# Substitutions in a nanobody against a Cetobacterium DUF1934 protein

The surface this nanobody covered on its target, a DUF1934 domain-containing protein from Cetobacterium, was a stretch of β-strands and adjoining loops. Aromatic and aliphatic side chains lay there among several acidic ones. All structures and binding outcomes here were computed, not measured.

Target sequence: MIKLKIDSIDKFGERTIEEVEAIKIEEHNSIIYRYSNEYGKTMMRISEKLIEIIRTGEIESSQIIIEGETTDFIYKTPYIHATFQLYTKKVEYKEKELTIYYSIYDNNVEINKLKIRVRELSNEIIN

Starting nanobody (VHH): EVQLVESGGGVVQPGGSLRLSCVASRITVSISFMAWYRQTPGNQRDWLATITTGGTLEYADSVKGRFTVSRDNAKNTVYLQMNSLRPEDTALYYCRDKFIGYWGQGTLVTVSS

Backbone model:
Amino acid sequence: MIKLKIDSIDKFGERTIEEVEAIKIEEHNSIIYRYSNEYGKTMMRISEKLIEIIRTGEIESSQIIIEGETTDFIYKTPYIHATFQLYTKKVEYKEKELTIYYSIYDNNVEINKLKIRVRELSNEIIN
Amino acid sequence: EVQLVESGGGVVQPGGSLRLSCVASRITVSISFMAWYRQTPGNQRDWLATITTGGTLEYADSVKGRFTVSRDNAKNTVYLQMNSLRPEDTALYYCRDKFIGYWGQGTLVTVSS
């Protein structure tokens, strides 16, 4: 178990910080984090050119993140099935921090824009 | 076209009350964190209140005791009951879902004599 910090800010300046305990699985060309929060269980797979975020629980959702591309963001509940679109402007992995810049669209209208940073808190050298 | 629609704003005298509504169409209110914010010109949006998936209510100190959040899951709607309104409560009021990150367009509340 490791601790992840997930820090996002939207185009209106609203900042959300989430710290979760995650199981980290290292594969040849990808990293997988598995964690839970109030929305359910999350799997985040980070590959060289692809990030997948899948959530299960009362909300079932799927995000595919590919730099420079528009992809689907699927949102399902017992009452509603919606598909939004993501345009990912940039993905950076620097100094053990993943940063994602994407816009969220519904019916070709941008509804928000986010900068998301993901960092392991136990990676820092003490002293 | 719009997934969160606020309504119920208007002009009210100091000491008055208003009830704001936020109707969701493409997200499920009962299983999301829903929050109310307000904004005055030239300032950031200020958080006012949150209702969690479990129904826990949290309030900013500035509105605690005067504002109440509630929801109606059958109508997919969140409410903000505002009592004992003051001139400094004049603002554009927004609801927000924290899962998708969508914001409504806002409803204007003006408290003036």
């Amino acid at each position: 178990m490791i601790k992840l910090k997930i820090d996002s800010i939207d185009k209106f300046g609203e900042r959300t910080i989430e710290e979760v305990e995650a199981i980290k699985i290292e594969e040849h060309n990808s990293i997988i984090y598995r964690y839970s929060n109030e929305y359910g269980k999350t799997m985040m797979r980070i590959s060289e050119k692809l990030i997948e975020i899948i959530r299960t629980g009362e909300i079932e959702s799927s995000q595919i993140i590919i730099e420079g591309e528009t992809t689907d963001f699927i949102y399902k509940t017992p009452y509603i099935h919606a598909t939004f679109q993501l345009y990912t402007k940039k993905v950076e992995y620097k100094e053990k921090e993943l940063t994602i810049y994407y816009s969220i669209y519904d019916n070709n209208v941008e509804i928000n824009k986010l900068k998301i940073r993901v960092r392991e808190l136990s990676n820092e050298i003490i002293n | 076209e719009v997934q969160l629609v606020e309504s119920g704003g208007g002009v009210v005298q100091p000491g008055g009350s208003l009830r704001l509504s936020c109707v969701a169409s493409r997200i499920t209110v009962s299983i999301s964190f829903m929050a109310w914010y307000r904004q005055t010109p030239g300032n950031q949006r200020d958080w006012l209140a949150t209702i969690t998936t479990g129904g826990t209510l949290e309030y900013a100190d500035s509105v605690k005791g005067r504002f109440t959040v509630s929801r109606d899951n059958a109508k997919n709607t969140v409410y903000l009951q505002m009592n004992s309104l003051r001139p400094e409560d004049t603002a554009l009021y927004y609801c927000r879902d924290k899962f998708i990150g969508y914001w409504g367009q806002g409803t204007l509340v003006t408290v003036s004599s």

Numbering is sequential along each chain, not by an antibody scheme. Each step was made on the best design so far and compared with it.

## Step 1: F99Y and G101P

This CDR3 variant was predicted to bind far less avidly than the starting design. Binder F99 had nestled among target Y39, R55, I59, S61 and Y75, while the G101 backbone hydrogen-bonded to target N112. The variant could not be placed reliably, and either substitution might have been responsible.

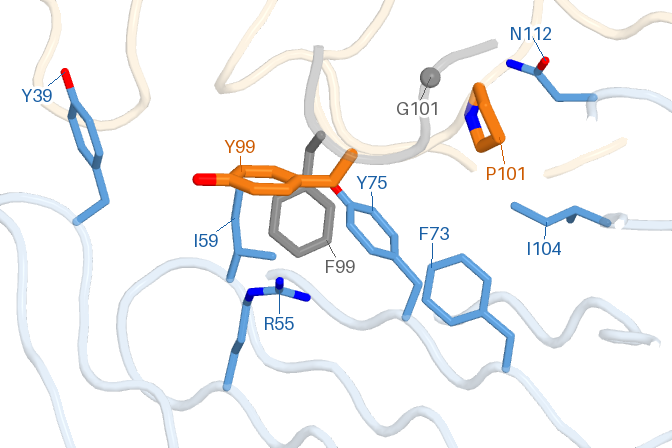
F99Y and G101P near target Y39, R55, Y75 and N112, with old side chains gray, new ones orange and target residues blue. These views use one predicted model apiece and draw its polar contacts as dashes; the text follows the consensus of the predictions, so the two can differ.

## Step 2: G101P

G101P alone made predicted binding far looser, again leaving no dependable pose. Proline restricts the backbone and lacks an amide hydrogen, so it may have disrupted the bond to target N112. That was enough to account for step 1, leaving F99Y's own effect unknown.

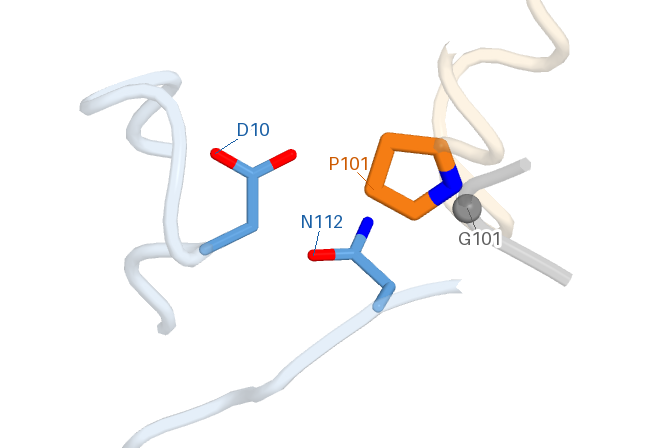
G101P laid onto the earlier pose, with target D10 and N112.

## Step 3: R26Y

The model estimated that R26Y, in CDR1, greatly diminished binding. The arginine had formed a salt bridge with target D106 and a hydrogen bond to the target's T83 backbone. The variant's position was uncertain, but a neutral ring could not have replaced that charge pairing.

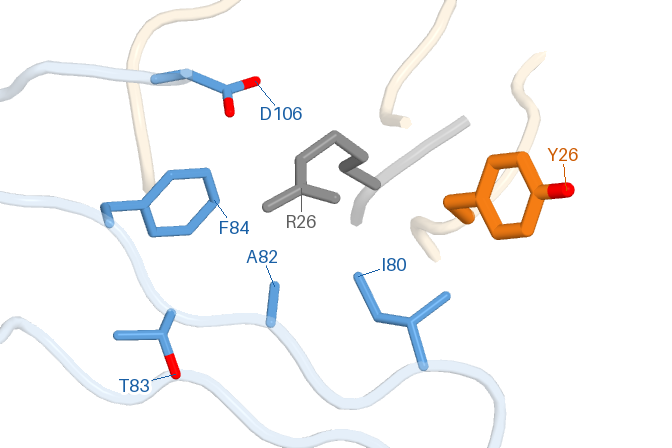
R26Y with target T83, F84 and D106.

## Step 4: S32D

The modelled interface after S32D was plausibly less stable. This CDR1 serine had only grazed target Y39, and the aspartate variant had no trustworthy pose, so contacts explained little. An added negative charge may have been unwelcome on this acidic surface.

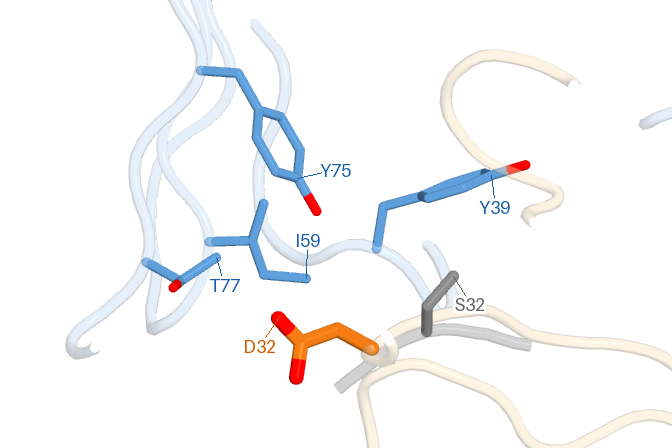
S32D with target Y39, I59 and Y75.

## Step 5: I31L and I100Y

Adding I31L and I100Y was expected to make binding much weaker. In CDR1, I31 had rested against target E58, I59 and T77. In CDR3, I100 had sat against the rings of target F73, Y75 and F84. With no reliable complex to inspect, the two effects could not be separated.

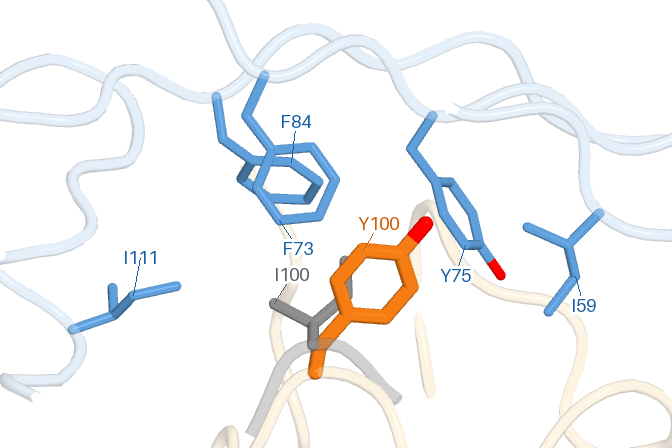
I100Y laid onto the earlier pose, with target F73, Y75 and F84.

## Step 6: F99L

Predicted binding after F99L was sharply reduced, and no convincing pose emerged. Leucine kept the position hydrophobic but gave up the flat ring. The pocket lined by target Y39, R55, I59 and Y75 apparently needed phenylalanine's size or shape as well.

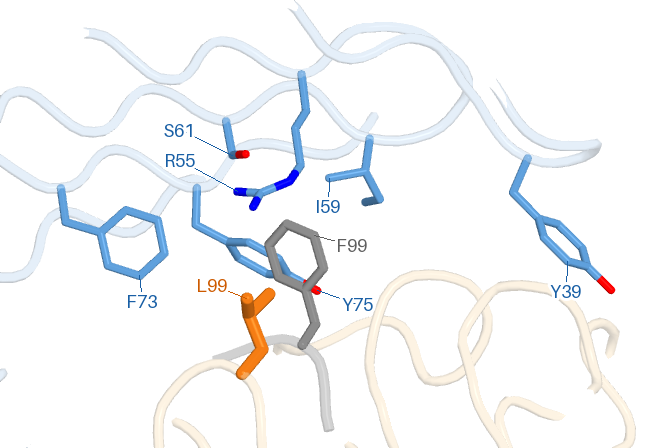
F99L with target Y39, R55, I59 and Y75.

## Step 7: R26N

The R26N variant was predicted to bind less avidly than the best design so far, and its placement was unresolved. Asparagine can hydrogen-bond, but it is short and neutral. Like tyrosine, it could not supply the salt bridge to target D106.

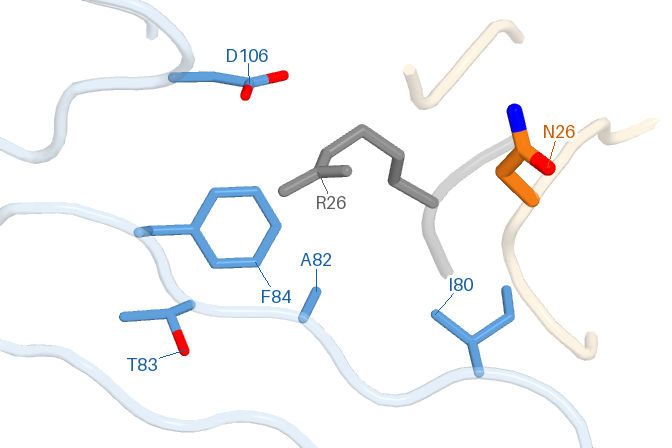
R26N with target T83, F84 and D106.

## Step 8: I31F and F33L

The variant with this CDR1 pair was predicted to bind more tightly, and it became the best design so far. Binder F31 kept isoleucine's contacts with target E58, I59 and T77, extended to P78 and Y79, and gained a backbone hydrogen bond to Y75. Binder L33 still touched target E38 and Y39, though the backbone bond to Y39 was absent in this model.

Elsewhere, binder F99 reached target F73 while binder R45, R96 and I100 each shed some contact. The larger ring's coverage of the target loop was an appealing explanation, but neither substitution was tested alone.

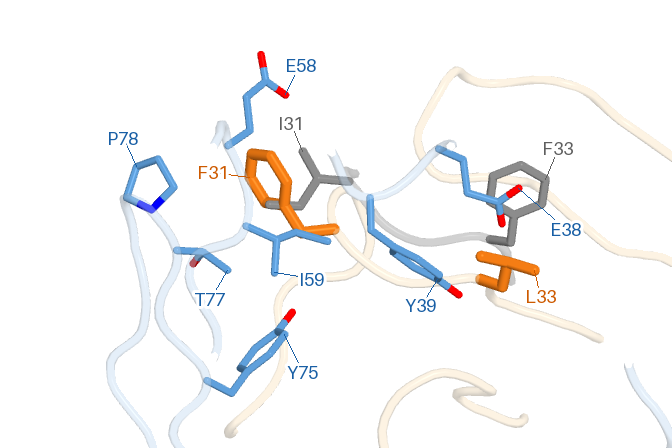
I31F and F33L with target E38, Y39, I59, T77 and P78.

## Step 9: R96L

The model estimated that R96L, at the base of CDR3, boosted binding, so it was carried forward. Arginine's salt bridge with target D10 gave way to leucine lying against target E14. Binder V2 gained contacts with target F84 and D106, while the hydrogen bonds from binder R26 to target T83 and binder F31 to target Y75 dropped out.

These trades did not clearly explain the gain. Partly burying a charge costs hydration, so this salt bridge may have been worth less than it looked.

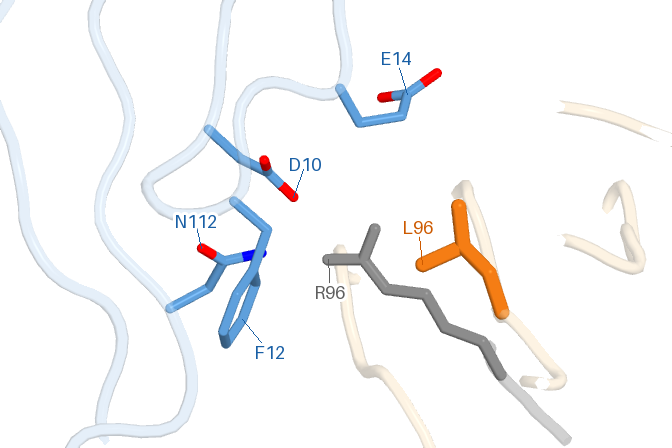
R96L with target D10, F12 and E14.

## Step 10: F31W

The modelled interface after F31W was plausibly far less stable. Tryptophan still met target E58, I59, T77 and P78 but lost Y79. That seemed little for so large a drop, and the bulkier ring may also have fitted awkwardly between the target loops.

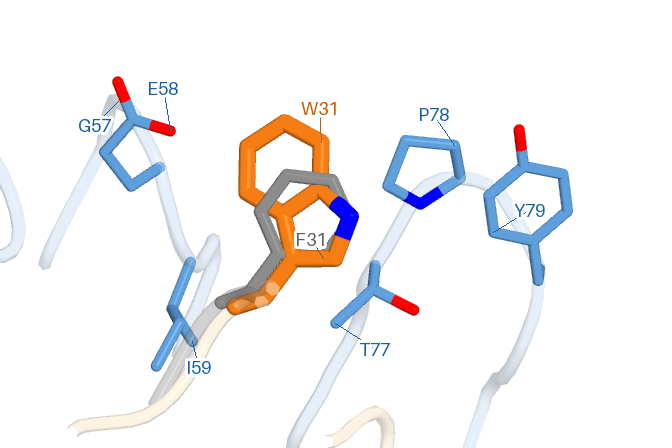
F31W with target E58, I59, P78 and Y79.

## Step 11: G101F

Adding G101F was expected to make binding much weaker. The backbone bond to target N112 disappeared, and the new residue met target F73, Y75 and I104, with a backbone bond to Y75. The whole pose shifted, pulling binder I27 and T28 off target Y75. Together with the proline result, this suggested that the original arrangement depended on glycine's small size or flexibility.

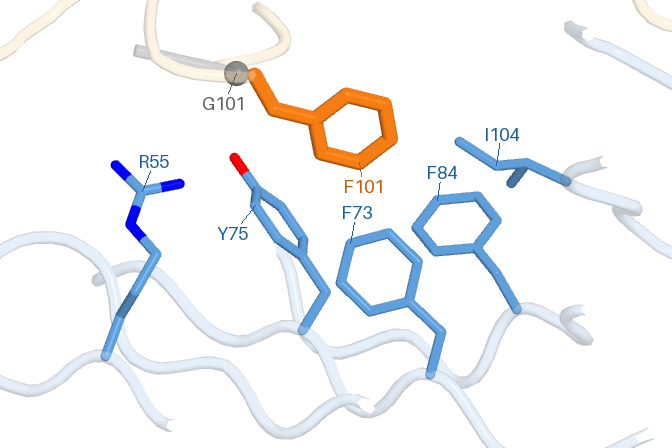
G101F with target F73, Y75 and I104, the old binder laid onto the new pose.

## Step 12: R26L and T52D

Binding after this pair was tentatively predicted to be reduced. Binder L26 gave up the salt bridge with target D106 and only brushed I80. In CDR2, T52 had touched target E38, whereas D52 contacted Y39, perhaps avoiding the like charge. Binder T28 also lost its bond to target Y75. The result fitted the earlier R26 substitutions, although T52D may have contributed.

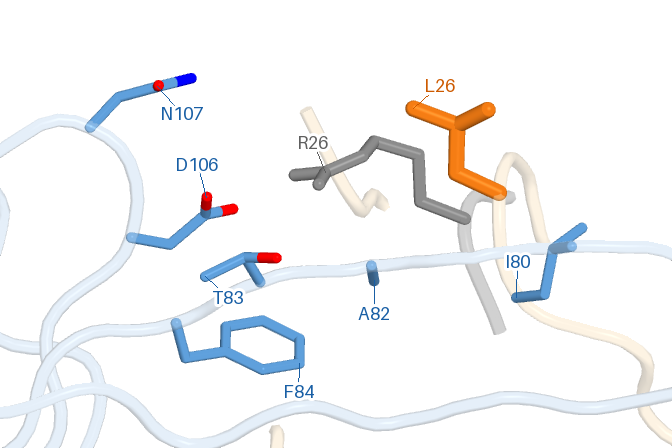
R26L with target I80, T83 and D106.

## Step 13: I100Y

The I100Y variant was predicted to bind far less avidly, and it could not be positioned with confidence. Isoleucine had been lying against target Y75 and F84, where a longer ring with a polar tip may not have fitted. This made I100Y a likely contributor in step 5 and left I31L's effect open.

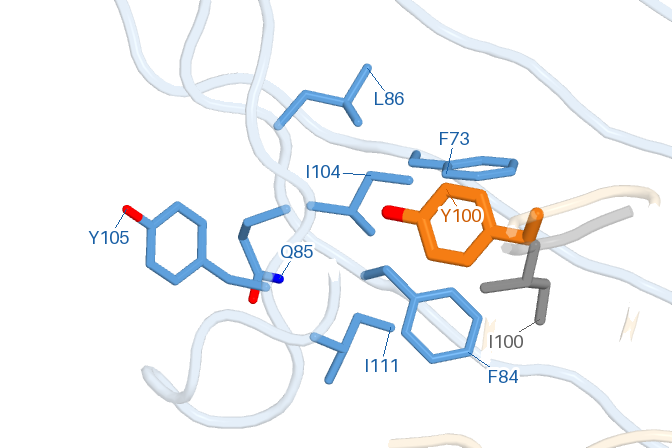
I100Y laid onto the earlier pose, with target F73, F84 and I104.

## Step 14: T28M

T28M, in CDR1, was about level with the best design so far in predicted binding, and it was not kept. Methionine lost threonine's hydrogen bond to target T77 and its contact with Y79, but still touched T77 and reached I80. The backbone bond to target Y75 survived and may have mattered more than the side chain.

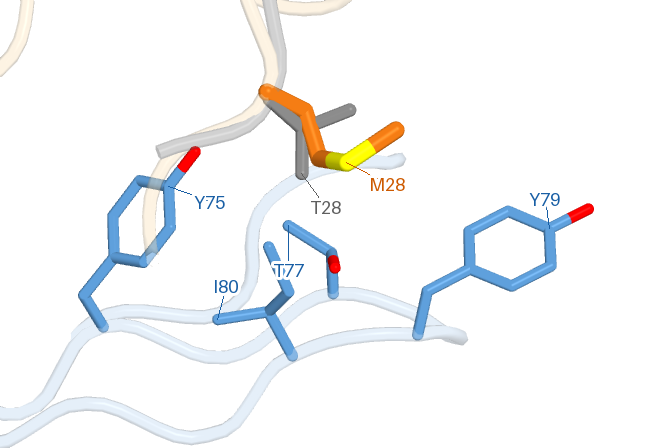
T28M with target Y75, T77, Y79 and I80.

## Step 15: L33K

The model estimated that L33K greatly boosted binding, and this became the best design so far. Leucine had leaned on target E38 and Y39, with the backbone bond to Y39 present again by this stage. Lysine kept that bond and formed a salt bridge with E38, the likeliest source of the gain.

Elsewhere, binder R26 regained its bond to target T83 and binder Y102 touched target F84, while binder V2 withdrew from target F84 and D106.

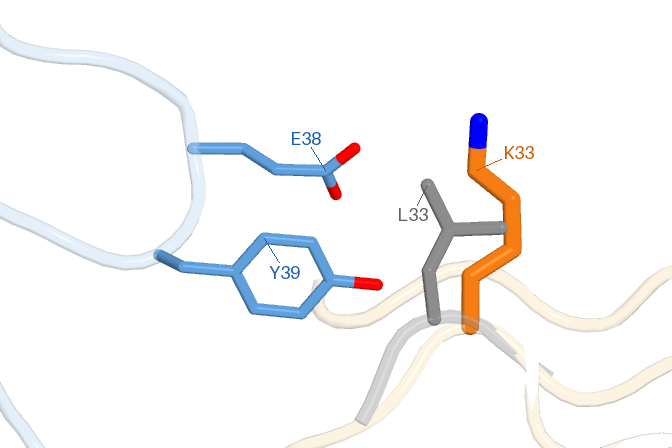
L33K with target E38 and Y39.

## Step 16: F99S

The modelled interface after F99S was plausibly far less stable. Serine touched only target Y39, abandoning R55, I59, S61 and Y75, and binder K33 lost its backbone bond to Y39. As with leucine, a smaller side chain seemed to leave the pocket underfilled.

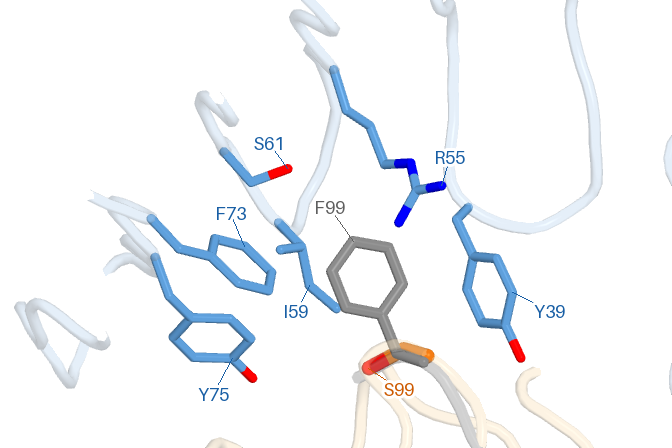
F99S with target Y39, R55, I59 and Y75.

## Step 17: S32Y

Adding S32Y was expected to make binding much weaker. Serine had only skimmed target Y39, I59 and Y75. Tyrosine pressed against Y39, but neighboring binder K33 lost both its salt bridge to target E38 and its backbone bond to Y39. The ring probably crowded out these more valuable interactions, and limited room could also have explained the aspartate result.

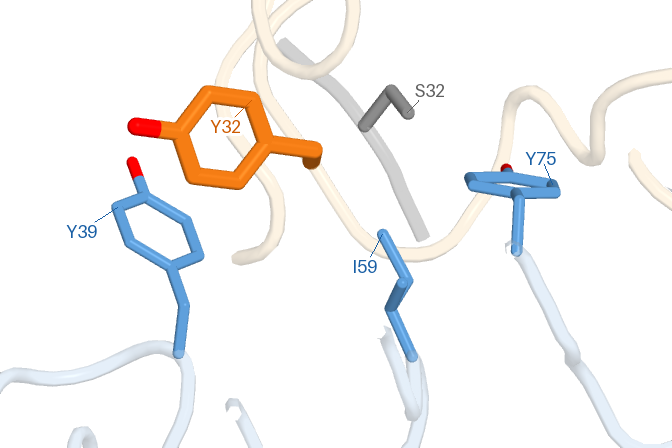
S32Y with target Y39, I59 and Y75.

## Step 18: F31H and T53Y

Binding after this pair was tentatively predicted to be reduced. Binder H31 kept phenylalanine's contacts and added a hydrogen bond to target E58. In CDR2, Y53 still touched target E38 and Y39, but a backbone hydrogen bond to E38 replaced the one threonine had made. Binder R26 lost some contact with target D106. The contacts did not explain the decline, and neither substitution was isolated.

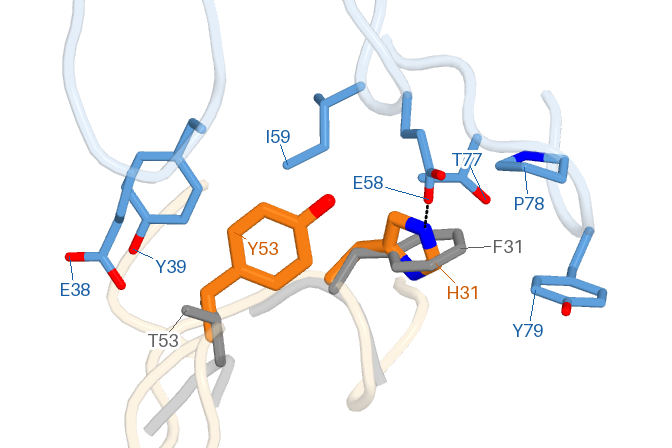
F31H and T53Y with target E38, Y39, E58 and P78.

## The final design

The best design overall came from step 15. It differed from the start by I31F, F33K (by way of leucine) and R96L, and it was predicted to bind far better, with a confidently modelled interface.

Final sequence: EVQLVESGGGVVQPGGSLRLSCVASRITVSFSKMAWYRQTPGNQRDWLATITTGGTLEYADSVKGRFTVSRDNAKNTVYLQMNSLRPEDTALYYCLDKFIGYWGQGTLVTVSS

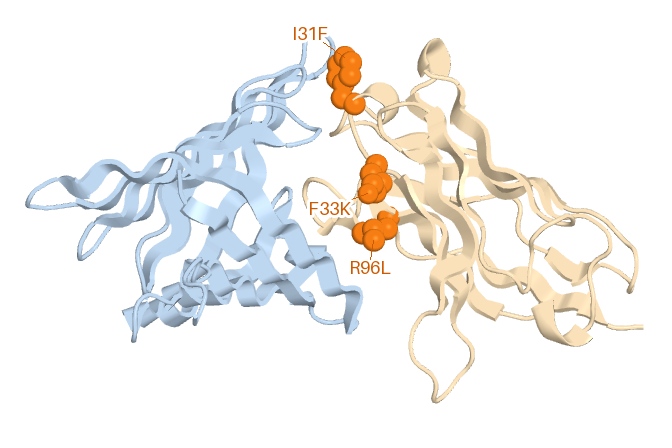
The final complex, with the target pale blue, the binder pale orange and side chains that differ from the start as orange spheres.

## What this target wants from a binder

The predictions favored a closely fitted hydrophobic center in CDR3. Binder F99 filled the pocket around target Y39, R55, I59 and Y75, while binder I100 lay against target F73, Y75 and F84. Glycine suited position 101, with its backbone bonded to target N112. In CDR1, phenylalanine at 31 spanned the target loops around I59 and P78, and small serine suited 32. Position 28 accepted threonine or methionine.

They also favored selected positive charges, with binder R26 facing target D106 and binder K33 facing target E38. Charge pairing did not help everywhere, since leucine was preferred to arginine at binder position 96, near target D10 and E14.

The changes to avoid, according to these predictions, were shrinking F99, enlarging the residues at 32, 100 or 101, putting tryptophan at 31, and removing the charge at 26.